# Designing a minibinder for a scale insect odorant binding protein

The target is odorant binding protein 5 from Coccoidea, the scale insects; the sequence shown may be one domain of it.

Target sequence: MKYLAILVLTATLIVVSKAQDIKALQNRINTSGEKCRKEVGAQQDILALLNSKAIPTNEKQRCFLECVYKDLALVKDNKFNEEGATALAKQRFGTNKDQLTKADAVIKKCKNEVVIPKNSTERCTLGRLLRNCVVNHAGDLQVFTKNN

The site runs along the target's largely hydrophobic N-terminal helix to a more polar region around target K53 and K146. The 79-residue binder meets it with two helices.

Starting binder: PPPSPSPSREERILIMLLILTYIMIKLLKRLEEAQEEQAKAEGEEEEEEAQERIDRLEEMIDKVYNMLQRLQKMYMKHQ

Computed backbone of the complex, before any changes:
Amino acid sequence: MKYLAILVLTATLIVVSKAQDIKALQNRINTSGEKCRKEVGAQQDILALLNSKAIPTNEKQRCFLECVYKDLALVKDNKFNEEGATALAKQRFGTNKDQLTKADAVIKKCKNEVVIPKNSTERCTLGRLLRNCVVNHAGDLQVFTKNN
Amino acid sequence: PPPSPSPSREERILIMLLILTYIMIKLLKRLEEAQEEQAKAEGEEEEEEAQERIDRLEEMIDKVYNMLQRLQKMYMKHQ
């Protein structure tokens, strides 16, 4: 009985830890979505951008997405953050090497594409550029956890 | 023949932990498979179907997670 209890509790801890990682990413995205919705003064419907391939069509949508991307560490110092994107991919895909390889390829493409043009007057340009890069280069980054 | 002794409270909690851990393992595997299907989806309909599966799996995972946490606390309370 003692050894059986140890085995069961150990297996439970391992499984709970894996589920907690998934739950933690979901919570990060949900918390950031609500925070960023309030910061840009949007209604609940803007949260649908987190679960779609839609390209932002206005400043409010661009700034909402940029705010969320900044909270997820995909944007840092007004630039694409390759290190943050890699960490998020690892949190999302865990040990799935095929998906991690695909994610890394997209990250490298976005590193070169997500660059604010000279003389841009558009507000929250990184929100558009990063969303566009992800949509254009397959859905690997788009399978980052869904907003509840 | 006499009936088998009923399991103790601690034994019942361990059995429930074992069952729920097995269910969680299967749910986590199904979630990984659904995420792979979503990544391969071609078209809006396939993507939406994969997302619906992911949504249901994440809801079930959350429920089983909460049950595991409650049972683990109950087991540790009696140690």

All structures and binding effects here are predicted by computation, and none is an experimental measurement. Each mutant is compared with the parent sequence, the best design up to that point. Mutations always refer to the binder.

## 1. What does L18→I/Q51→Y/Y75→L do?

Predicted affinity is lower. In the parent sequence, L18 grazes target V8, Q51 rests against target K146, and Y75 against target L9. The mutant cannot be placed reliably, so contacts do not explain the loss.

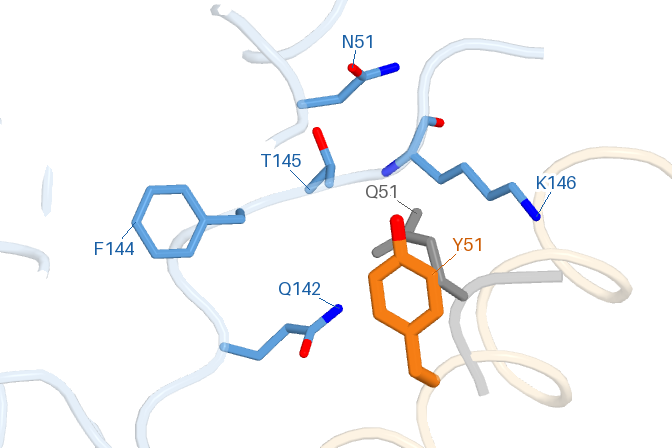
Q51→Y, with the old side chain gray, the new one orange and target residues, including N51 and K146, blue. In every panel, a dashed line is a polar contact in that particular model; the description keeps to bonds found in a majority of the models.

## 2. How does A39→L/E58→D/I61→P fare?

It is predicted to bind far more weakly. Binder E58 originally hydrogen-bonds to target Q26, while binder A39 and I61 make only marginal contact. No dependable pose emerges. Proline may disrupt the second helix, but its effect is not isolated.

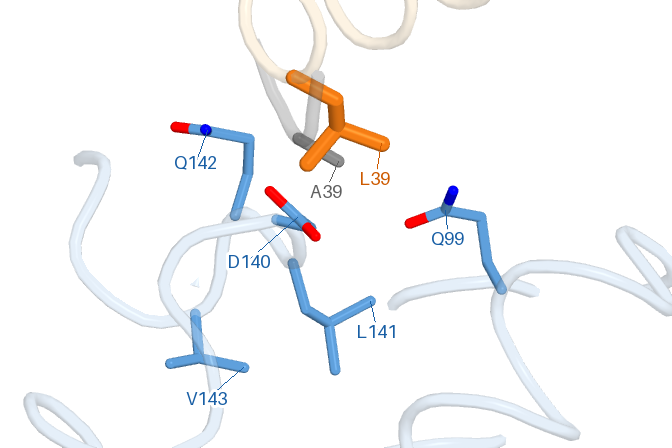
A39→L with target Q99, D140 and Q142.

## 3. What follows from E11→I/M24→I/E47→R?

The modelled interaction gets much weaker. Beforehand, binder E11 touches target M1, binder M24 lies against target V15 and A19, and binder E47 forms a salt bridge with target K53. The new arrangement is uncertain; charge repulsion at 47 or awkward branching at 24 could contribute.

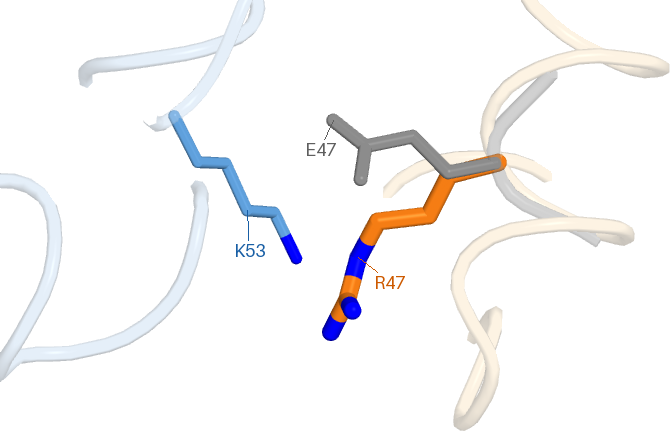
E47→R with target K53, laid onto the parent sequence's pose.

## 4. Does M24→W/Q35→E/Y75→I change binding?

These mutations are expected to hurt considerably. They replace binder side chains that pack against target V15, A19 and L9, and one that brushes target Q99. Tryptophan may be too bulky at 24, though no trustworthy pose confirms this.

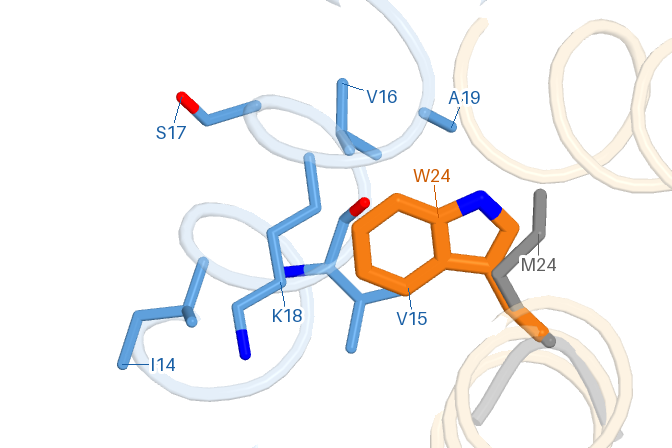
M24→W with target V15, K18 and A19, laid onto the parent sequence's pose.

## 5. What about M24→Y alone?

Predicted affinity is far lower, and this time one mutation is responsible. The mutant's placement is unresolved, but flexible, unbranched methionine plausibly fits against target V15 and A19 better than a ring or a branch. That reading also fits the isoleucine and tryptophan mutants.

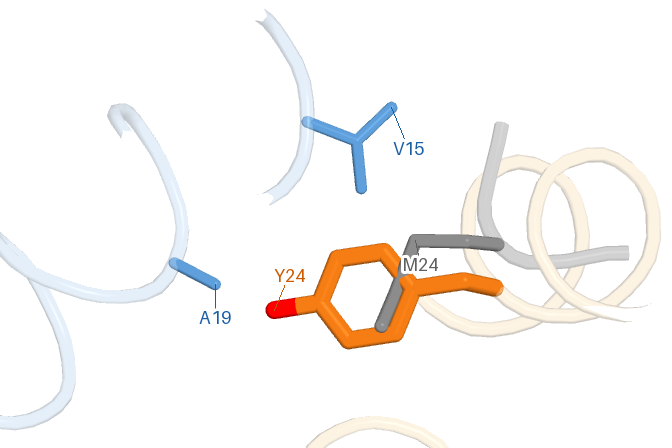
M24→Y with target V15 and A19.

## 6. What is the effect of E47→D?

Predicted binding is about the same. The shorter acid gives up the salt bridge with target K53 and only skims target N51, suggesting that this charge pair is dispensable. The starting design remains the parent sequence.

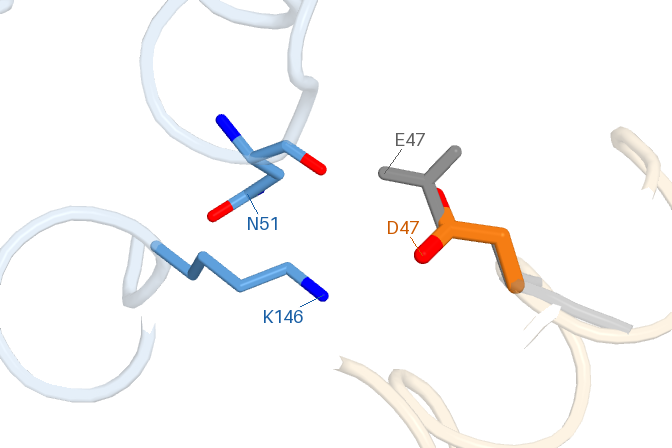
E47→D with target N51 and K146, the old binder laid onto the new pose.

## 7. What happens with Q38→F?

This mutant is predicted to bind far more tightly and becomes the parent sequence. Binder Q38, near the end of the first helix, hardly reaches target R92. F38 instead packs against target loop residues N51, S52, K53 and T145.

The backbones of binder residues 38, 39 and 41 now hydrogen-bond to target K53, and binder Q51 meets target N51. The ring probably seats this end of the binder against the loops, aligning its backbone for those bonds.

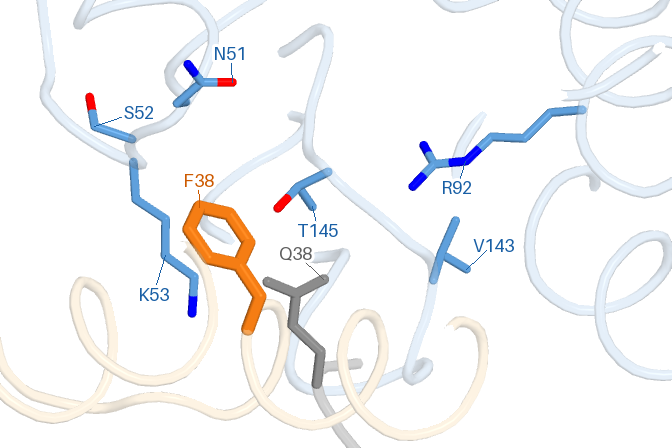
Q38→F with target N51, S52, K53 and T145.

## 8. How does I25→N/L28→T/A41→D compare?

The modelled interaction gets far weaker. Binder residue 25 nearly loses target V15, residue 28 loses target K18, and F38 slips from target N51 and S52. Binder D41, in the loop, keeps its backbone bond to target K53. Lost hydrophobic packing at 25 and 28 is a likely cause, although neither is tested alone here.

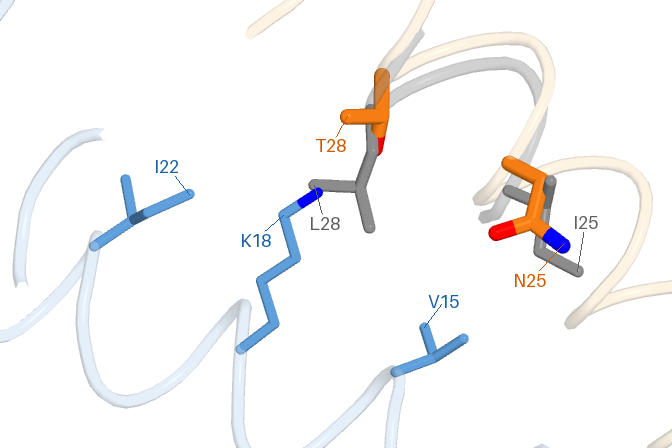
L28→T and I25→N with target V15, K18 and I22.

## 9. What does Y65→E do?

Predicted affinity holds roughly steady, and the mutation is not kept. Tyrosine on the binder's second helix covers target V16, Q20 and K23. Glutamate touches target A19 and forms a salt bridge with target K23, while binder L68 and Q69 gain packing. These gains may offset losing the ring.

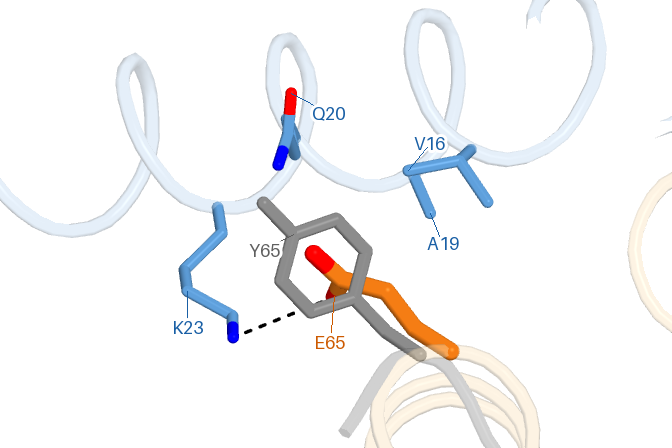
Y65→E with target V16, A19, Q20 and K23.

## 10. Does A39→S/E47→T/Q72→M alter binding?

Little change is predicted, so the parent sequence stays. Binder S39 adds a hydrogen bond to the backbone of target A138, and binder M72 settles against target T12 and L13. Binder T47, however, loses glutamate's bond to the backbone of target K53. The effects may cancel.

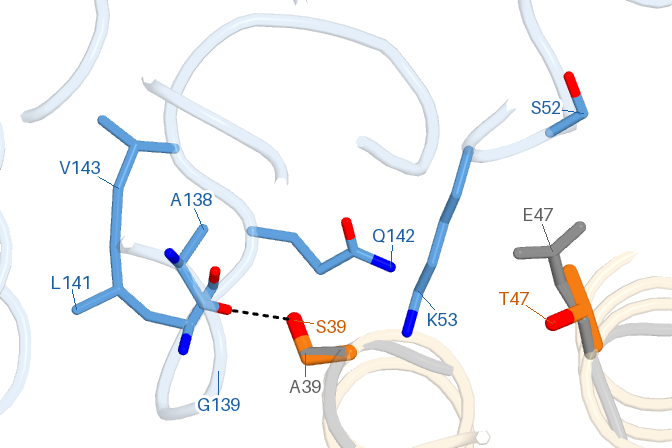
A39→S and E47→T with target K53, A138 and G139.

## 11. What comes of T21→A?

It is expected to hurt greatly. Binder T21, in the first helix, packs against target A11 and V15 and hydrogen-bonds to target T12. Alanine lacks threonine's hydroxyl and branching methyl, and yields no reliable pose. Threonine seems to suit this patch by pairing with a polar group amid hydrophobic neighbours.

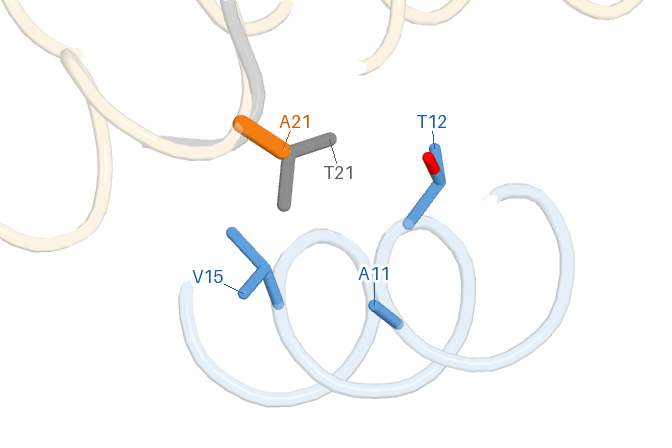
T21→A with target A11, T12 and V15, laid onto the parent sequence's pose.

## 12. How does E11→L/E36→D/Q51→M fare?

The modelled interaction is essentially unchanged, and the mutant is set aside. Binder L11 still touches target M1, binder D36 drops a faint contact with target Q99, and binder M51 reaches target K146 as well as target N51.

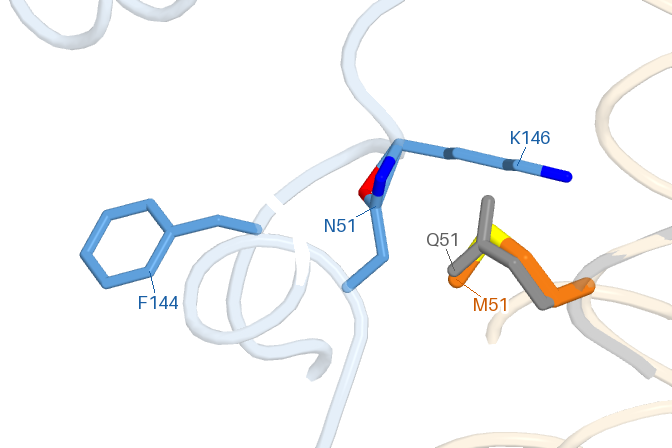
Q51→M with target N51, F144 and K146.

## 13. What happens with L31→Y/Q51→N/Y75→W?

Predicted affinity is higher, and all three mutations are carried forward. Binder Y31 keeps leucine's contact with target I22. Binder N51 hydrogen-bonds to the backbone of target N51 and leans on target K146. The larger ring of binder W75 spans target A5 as well as L9.

Binder E32 also gains a salt bridge with target R92. The new polar bonds and broader packing may both contribute, but no single mutation can be credited.

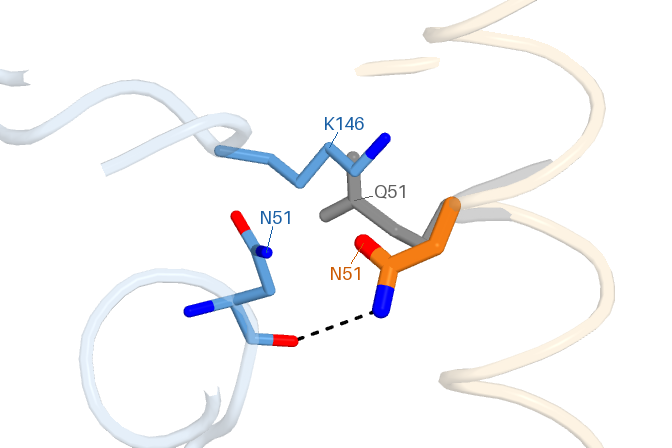
Binder Q51→N with target N51 and K146.

## 14. What is the effect of Q35→H?

It is expected to make little difference and is not retained. Glutamine, in the binder's first helix, rests on target T145, whereas histidine meets target Q142 and K146, apparently an even exchange.

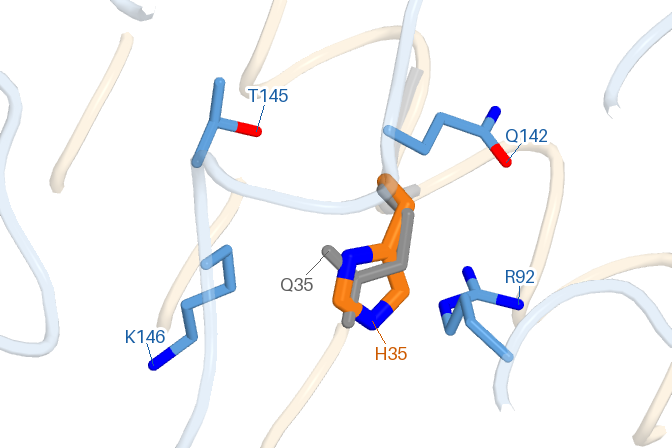
Q35→H with target Q142, T145 and K146.

## 15. How does K26→Q/Y31→L/Q72→R compare?

It is predicted to bind about as tightly, leaving the parent sequence in place. Binder position 26 has no lasting contact either way, and binder L31 still meets target I22. Binder R72 adds target L13, while salt bridges to target R92 and K146 disappear. Tyrosine at 31 may be optional, though the accompanying mutations cloud that inference.

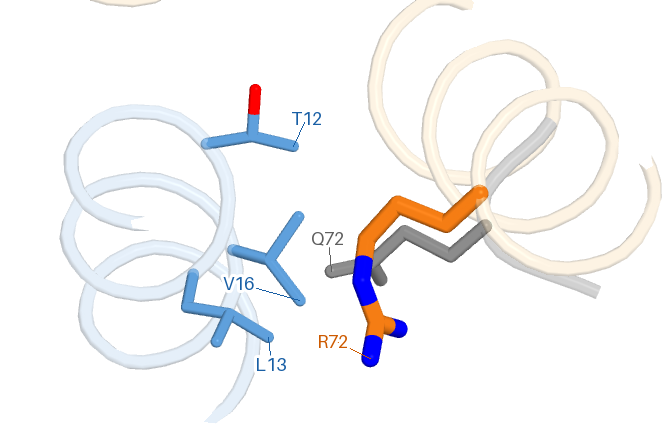
Q72→R with target T12, L13 and V16.

## 16. What does L28→F do?

Predicted affinity is similar, and leucine stays. Phenylalanine retains target V15 and K18 and adds target A19 and I22, but binder M24 loses its hold on that alanine. The ring appears to redistribute packing more than improve it.

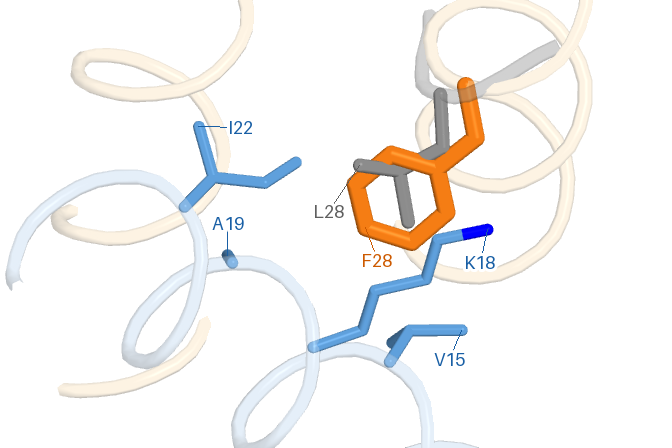
L28→F with target V15, K18, A19 and I22.

## Which design comes out best?

The best carries L31→Y/Q38→F/Q51→N/Y75→W, from mutants 7 and 13. It is predicted to bind far more tightly than the starting design, with a confidently modelled interface.

Final binder: PPPSPSPSREERILIMLLILTYIMIKLLKRYEEAQEEFAKAEGEEEEEEANERIDRLEEMIDKVYNMLQRLQKMWMKHQ

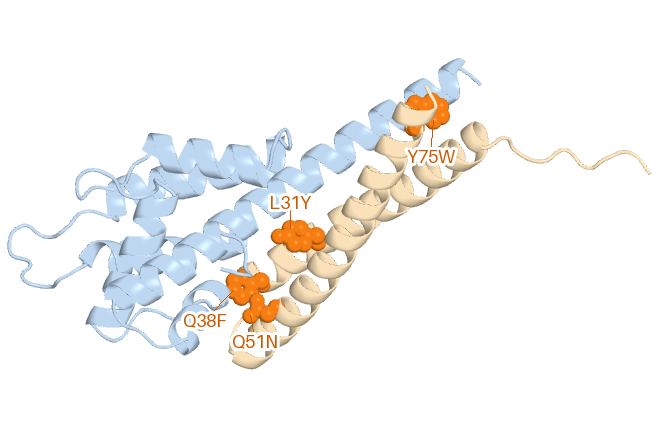
The final complex, with the target pale blue, the binder pale orange and side chains that differ from the start as orange spheres.

## What does this target want from a binder?

Along the target's N-terminal helix, the predictions favor a closely fitted hydrophobic strip: flexible methionine at binder 24, nonpolar side chains at 25 and 28, and threonine at 21 to hydrogen-bond with target T12. At the target's loops, they favor phenylalanine at binder 38, the clearest single gain, with nearby backbone bonds to target K53. Asparagine at binder 51 and tryptophan at 75 are favored as part of a group with tyrosine at 31.

Binder positions 35, 47, 65 and 72 appear to tolerate some variation. The predictions argue against alanine at 21 and tyrosine at 24. With less certainty, because the mutations come in groups, they also disfavor tryptophan or isoleucine at 24, polar residues at 25 and 28, and proline within the second helix.